# Changing a nanobody against an ArsR/SmtB transcription factor

The target is a metalloregulator ArsR/SmtB family transcription factor from Ostreibacterium oceani.

Target sequence: MNKIMNKMSQQFKALSDLSRLRIIAALCTYDELCACHLSELLGFANATITRHMALLIAADWVRRNKQGRWVYYRLNTDNPLVQALQPTLIQTFQSDATCQADTTRLAAIIVASAADQKLCKLSTH

Starting nanobody, numbered sequentially along its chain: QVQLQESGGGLVQAGGSLRLSCAASGSISRNYFMGWYRQAPGKQREFVAISYRAATYYAGSVKGRFTISRDNAKNTVYLQMNSLEPEDTAVYYCNVRRRTDEYWGQGTQVTVSA

Here is the predicted structure of the unmutated complex.
Amino acid sequence: MNKIMNKMSQQFKALSDLSRLRIIAALCTYDELCACHLSELLGFANATITRHMALLIAADWVRRNKQGRWVYYRLNTDNPLVQALQPTLIQTFQSDATCQADTTRLAAIIVASAADQKLCKLSTH
Amino acid sequence: QVQLQESGGGLVQAGGSLRLSCAASGSISRNYFMGWYRQAPGKQREFVAISYRAATYYAGSVKGRFTISRDNAKNTVYLQMNSLEPEDTAVYYCNVRRRTDEYWGQGTQVTVSA
Repeated sequence: MNKIMNKMSQQFKALSDLSRLRIIAALCTYDELCACHLSELLGFANATITRHMALLIAADWVRRNKQGRWVYYRLNTDNPLVQALQPTLIQTFQSDATCQADTTRLAAIIVASAADQKLCKLSTH
Repeated sequence: QVQLQESGGGLVQAGGSLRLSCAASGSISRNYFMGWYRQAPGKQREFVAISYRAATYYAGSVKGRFTISRDNAKNTVYLQMNSLEPEDTAVYYCNVRRRTDEYWGQGTQVTVSA
């Protein structure tokens, strides 16, 4: 049983989903994001976003950080596979029409929520 | 710690323009929101405009007349106010925030005469 090959398989499987690819693309563009912004971007309930983020975290694509009541997600740039693939992923996502639209819409979501002083509430887990 | 200094307020006739500036001391990354709020006498403070990276968002009452911009090299956010109306009369406050970090300026008075 090869732990390295099993982990690599998990890491690639984590990207075999269009919603998770859009989440990764958003995190390539924005340094950190909250679940509520991703929920509004993708049109999913927060619980669905939390499940996708759990899969990405388990596969070392994403790190979850907490500051007070705020929960944020970032790309896990300490992981060697993430580091190696990030430049290629960024170039691919920047040329994709869906990712371009997501980038624009996400900025609008973020600034509107900040204007209303909405909180990205802490997951109770 | 961030300190904010607003400038550019004053008295202007209706239809006129003013440009507000807010300079931040200290380190402000591109992940900070920079924005403007205003408070007229006897009213609650209200949102005017906010900037995050390249995105901007405006209150409906000022959209099309006000433009927010930022210069990250100078740690400064600007509010260009055109077509000013007497209803825009207020103390304008600069706001800078990220997550739980939030800073306010002391305010600059804008008075628009009929």

Every structure and outcome described here comes from computational prediction, and none is measured.

## Step 1: p.Arg98Glu and p.Thr100Asp

What happens when the binder's CDR3 loop gains two acids, p.Arg98Glu and p.Thr100Asp?

The design ranks about the same, so the starting nanobody remains the template, the best design so far. Position 98 escapes the like charge of target Arg74, but loses its salt bridge to target Glu32 and puts an acid near target Asp31. These effects may cancel. Position 100 still only grazes target Gln67.

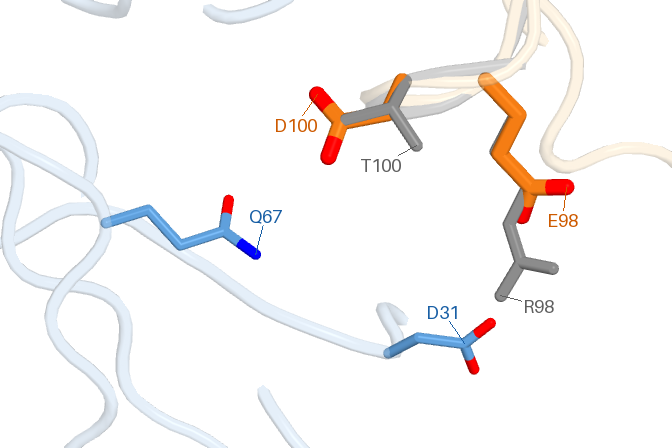
The p.Arg98Glu and p.Thr100Asp changes near target Asp31 and Gln67, with the old binder laid onto the new pose (old side chains gray, new orange, target blue). The close-ups each come from a single predicted structure, whose polar contacts are dashed; some don't hold up in repeat predictions, and the text doesn't count them.

## Step 2: p.Phe33Glu and p.Arg99Asn

How do p.Phe33Glu in CDR1 and p.Arg99Asn in CDR3 fare?

They rank far worse and are dropped, with no reliable placement of the binder. In the template, Phe33 rests against target Ile110 and Ala114, while Arg99 forms a salt bridge with target Glu32 and a hydrogen bond with Gln67. Charging a nonpolar contact, removing those bonds, or both could be responsible.

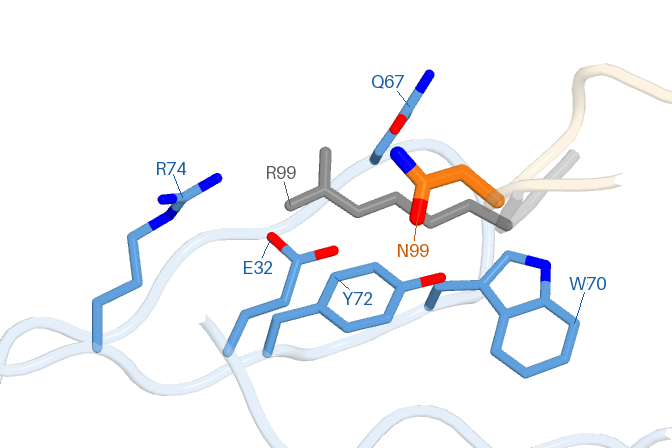
The p.Arg99Asn change, laid onto the earlier pose, near target Glu32, Gln67 and Tyr72.

## Step 3: p.Tyr57Asn

What does p.Tyr57Asn do in CDR2?

Predicted binding hardly moves, and the template stays. Tyrosine spans target Val111, Ala112 and Ala115, whereas the smaller asparagine reaches only Ala115. The wider coverage of this helix seems dispensable in this template.

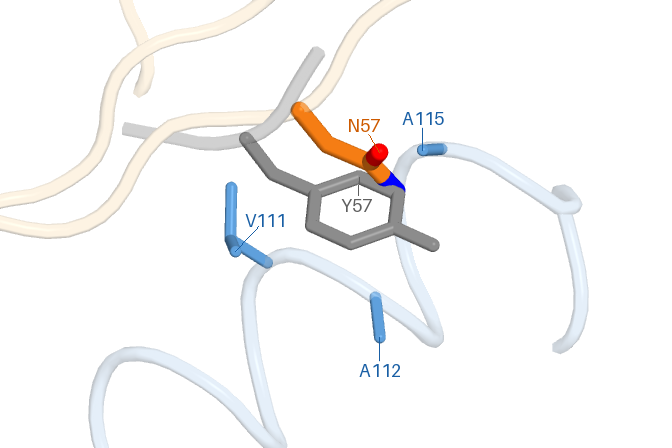
The p.Tyr57Asn change beside target Val111, Ala112 and Ala115.

## Step 4: p.Tyr52Asp

What follows from p.Tyr52Asp, also in CDR2?

It is predicted to impair binding severely and is discarded. The binder's Tyr52 lies against target Tyr30, Ile110 and Val111; with aspartate, no trustworthy pose emerges. A short, charged side chain probably cannot replace a ring on this largely hydrophobic surface.

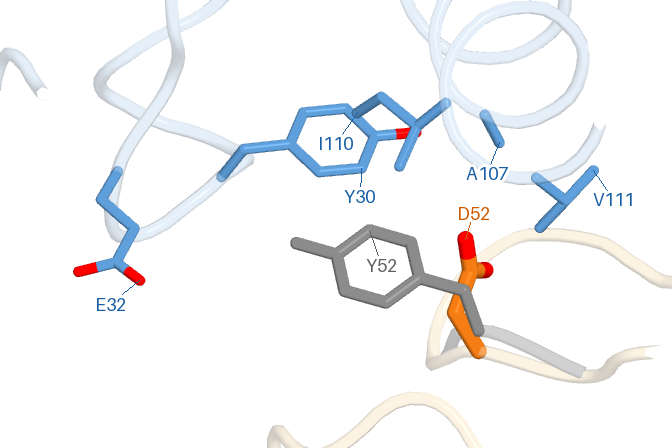
The p.Tyr52Asp change, laid onto the earlier pose, near target Tyr30, Ile110 and Val111.

## Step 5: p.Arg53Tyr and p.Thr100Glu

How does the design respond to p.Arg53Tyr in CDR2 with p.Thr100Glu in CDR3?

It ranks better and becomes the template. Position 53 still touches target Tyr30, but trades a hydrogen bond to the target's Thr29 backbone for bonds to both the backbone and side chain of Asp31. The binder's Glu100 now meets target Trp70, while its Ile50 leaves target Val111. Either change could supply the gain.

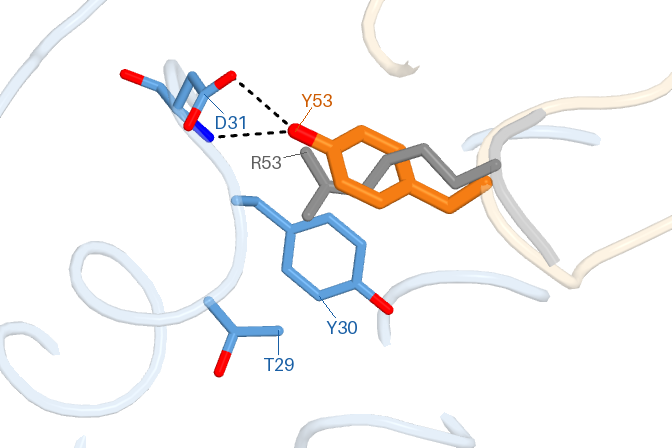
The p.Arg53Tyr change beside target Thr29, Tyr30 and Asp31.

## Step 6: p.Tyr52Glu

What about a longer acid at position 52, p.Tyr52Glu?

This ranks far worse, leaving the template in place. Where tyrosine contacts target Tyr30, Ile110 and Val111, glutamate yields no dependable pose. Extra length does not help, which suggests that the charge or the missing ring is the problem.

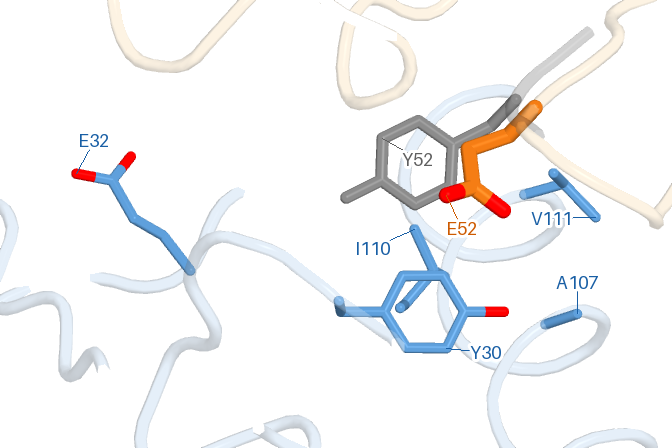
The p.Tyr52Glu change near target Tyr30, Ile110 and Val111.

## Step 7: p.Tyr53Leu

How does p.Tyr53Leu compare with the template?

Leucine ranks worse and is not kept. It preserves the contact with target Tyr30, but its side chain cannot hydrogen-bond to target Asp31. The binder's Tyr52 also loses touch with target Val111. Hydrophobic contact alone appears to supply only part of what Tyr53 offers.

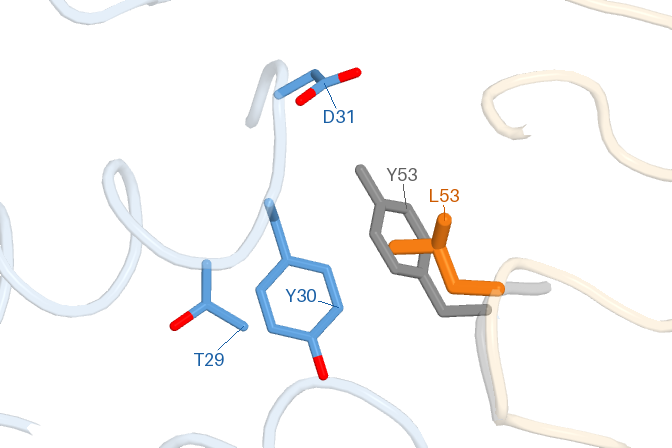
The p.Tyr53Leu change beside target Thr29, Tyr30 and Asp31.

## Step 8: p.Tyr53Ile and p.Arg97Phe

What comes of pairing p.Tyr53Ile with p.Arg97Phe in CDR3?

The pair is predicted to impair binding greatly and is set aside, its pose uncertain. Neither new side chain can make the template's hydrogen bonds, from Tyr53 to target Asp31 and from Arg97 to the backbone of target Ala114. That may explain the drop, though each change's share is unknown.

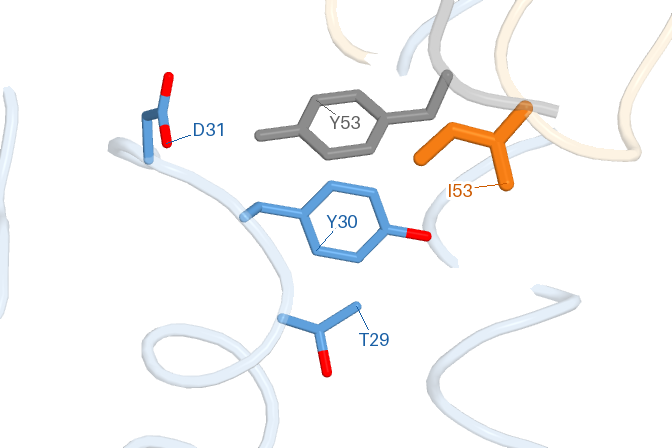
The p.Tyr53Ile change near target Thr29, Tyr30 and Asp31.

## Step 9: p.Arg99Leu

What is the effect of removing a CDR3 charge with p.Arg99Leu?

The change is predicted to improve binding and joins the template. Arginine forms a salt bridge with target Glu32 and a hydrogen bond with Tyr72, but sits near the target's positive Arg74. Leucine gives up those bonds, keeps contact with target Trp70 and Tyr72, and adds Gln67, to which the binder's Asp101 now hydrogen-bonds. A nonpolar side chain plausibly suits this aromatic patch while avoiding repulsion.

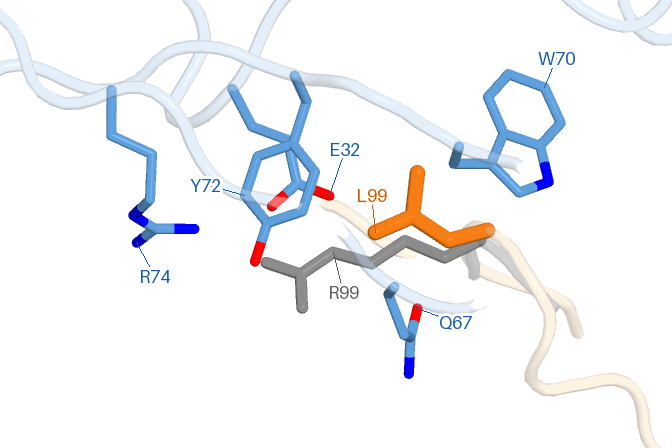
The p.Arg99Leu change among target Glu32, Gln67, Trp70, Tyr72 and Arg74.

## Step 10: p.Glu100Gln

Does swapping acid for amide, p.Glu100Gln, matter?

The ranking is essentially level, and the template keeps Glu100. Glutamine retains the backbone hydrogen bond to target Gln67, bonds to the target backbone at Gly68 instead of Arg69, and loses contact with Trp70. The negative charge seems unnecessary here.

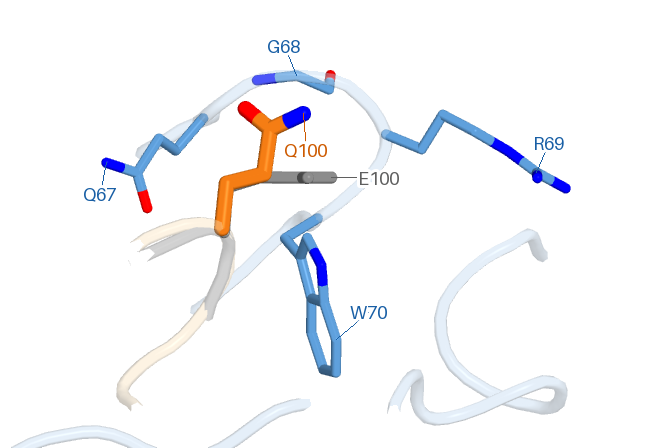
The p.Glu100Gln change beside target Gln67, Gly68, Arg69 and Trp70.

## Step 11: p.Tyr57Asn and p.Glu100Gln

What if p.Tyr57Asn and p.Glu100Gln come together?

The combination ranks worse, so the template stands. The binder's Asn57 touches only target Val111, and its Gln100 meets target Trp70 without the earlier hydrogen bonds. Each change is neutral alone, although p.Tyr57Asn is tested singly only on an earlier template. Small losses at separate sites may add up.

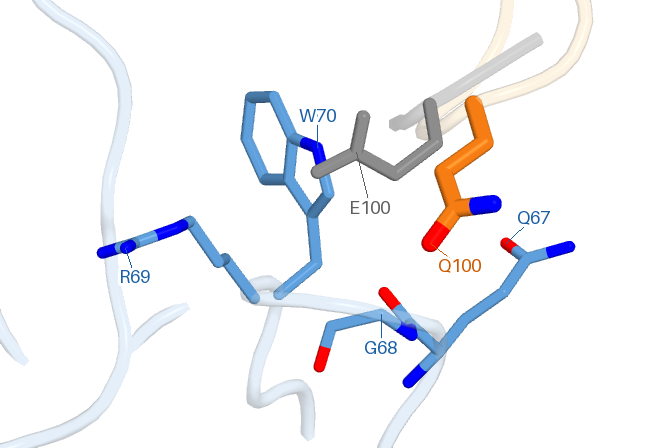
The p.Glu100Gln change in this pair, near target Gln67, Gly68, Arg69 and Trp70.

## Step 12: p.Ala55Ser and p.Tyr57Ile

Where do p.Ala55Ser and p.Tyr57Ile, both in CDR2, leave the design?

It ranks far worse, and neither is carried forward. Serine keeps target Ala107 but loses Val111, while isoleucine keeps target Val111 and Ala112 but loses Ala115. A hydroxyl and a branched side chain may fit this nonpolar surface poorly, though the modest contact losses hardly explain so large a fall.

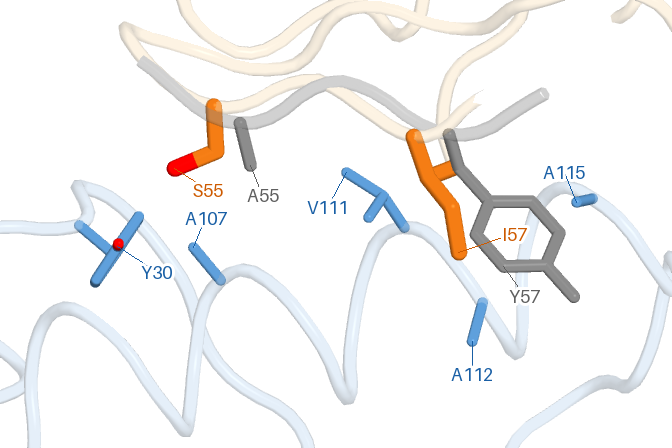
The p.Ala55Ser and p.Tyr57Ile changes near target Ala107, Val111, Ala112 and Ala115.

## Step 13: p.Tyr53Arg and p.Ala55Leu

What happens when p.Tyr53Arg restores the starting residue alongside p.Ala55Leu?

Predicted binding is greatly impaired, and the template is unchanged. Arginine bonds to the backbone of target Thr29 and replaces tyrosine's hydrogen bonds to target Asp31 with a salt bridge. Leucine touches target Ala107 and Val111, just as alanine does. Elsewhere, the binder's Asn31 and Arg98 lose contacts with target Glu32, among other shifts. The missing tyrosine, the added bulk at position 55, or both may be the cause.

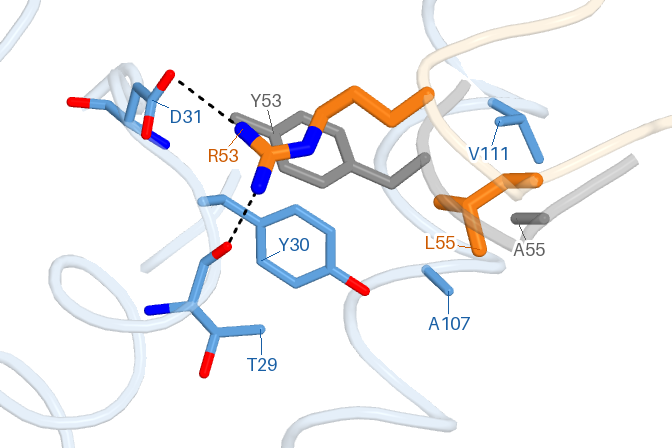
The p.Tyr53Arg and p.Ala55Leu changes near target Thr29, Asp31, Ala107 and Val111.

## Step 14: p.Glu100Val

How does CDR3 take to p.Glu100Val?

Valine ranks far worse, so glutamate stays. Contact with target Gln67 and Trp70 survives, but the hydrogen bonds to Gln67 and the Arg69 backbone disappear. The binder's Leu99 and Asp101 also let go of target Gln67. Since glutamine alone is tolerated, a long polar side chain probably helps seat this loop.

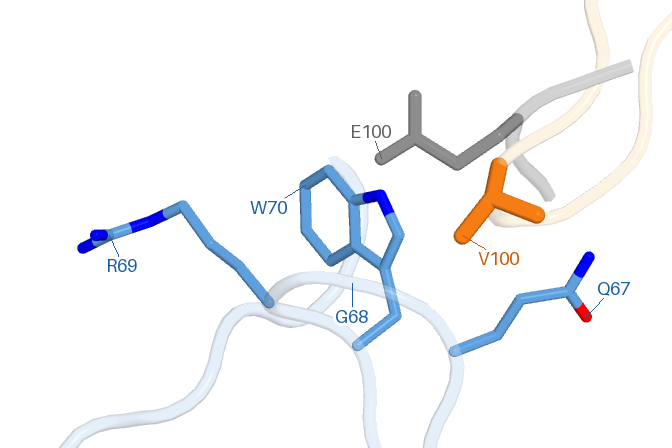
The p.Glu100Val change beside target Gln67, Gly68, Arg69 and Trp70.

## Step 15: p.Phe33Tyr

What does adding a hydroxyl through p.Phe33Tyr do in CDR1?

It is predicted to impair binding and is not adopted. Both rings lie against target Ile110 and Ala114, so the contacts do not explain the difference. One possibility is the cost of placing a hydroxyl in nonpolar surroundings.

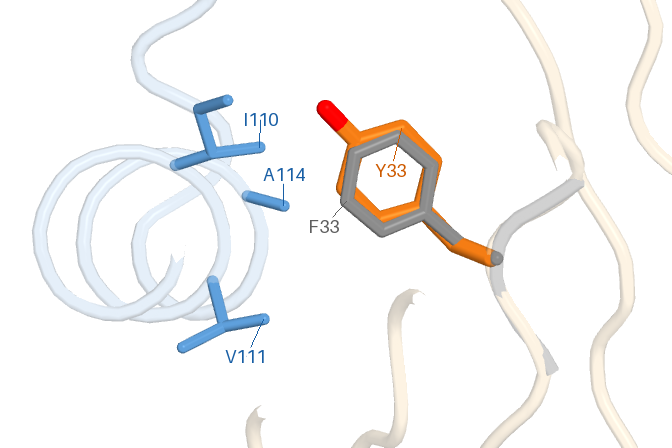
The p.Phe33Tyr change beside target Ile110, Val111 and Ala114.

## Step 16: p.Ser29Asn and p.Ala54Gly

How do p.Ser29Asn in CDR1 and p.Ala54Gly in CDR2 affect the design?

Together they rank better and enter the template. Neither position touches the target consistently, before or after. The binder's Asn31 moves its hydrogen bond from target Glu32 to Asp31, and its Tyr52 loses target Val111. An indirect effect on loop shape is possible, but the contacts offer no clear explanation and neither change is tested alone.

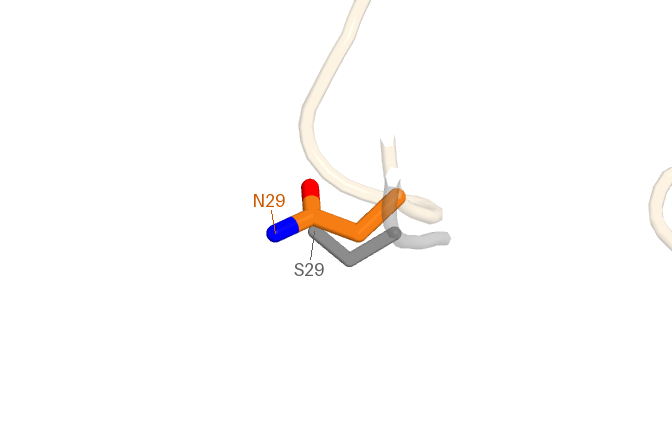
The p.Ser29Asn change, with no target residue close enough to draw.

## What does this target want from a binder?

The best design overall carries p.Ser29Asn, p.Arg53Tyr, p.Ala54Gly, p.Arg99Leu and p.Thr100Glu. It ranks far better than the start, and its interface is predicted with confidence.

Final sequence: QVQLQESGGGLVQAGGSLRLSCAASGSINRNYFMGWYRQAPGKQREFVAISYYGATYYAGSVKGRFTISRDNAKNTVYLQMNSLEPEDTAVYYCNVRRLEDEYWGQGTQVTVSA

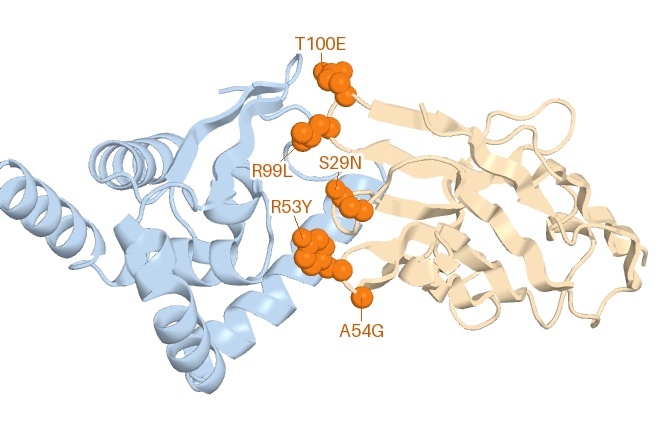
The whole final complex, with the target pale blue, the binder pale orange and side chains that differ from the start as orange spheres.

Against the target's helical surface from Ala107 to Ala115, the predictions favor aromatic and nonpolar binder residues: Phe33 and Tyr52, accompanied by Phe47, Ile50, Ala55 and Tyr57. The binder's Arg97 adds a hydrogen bond to the target backbone there. At target Tyr30 and Asp31, they favor tyrosine at binder position 53, which offers both a ring and hydrogen bonds. Along target Gln67 to Tyr72, they favor nonpolar leucine at binder position 99 and a long polar residue, such as glutamate, at 100.

They disfavor acids at binder position 52, tyrosine at 33, leucine at 53 and valine at 100. Replacing Ala55 or Arg97 also looks risky, though that evidence comes only from paired changes.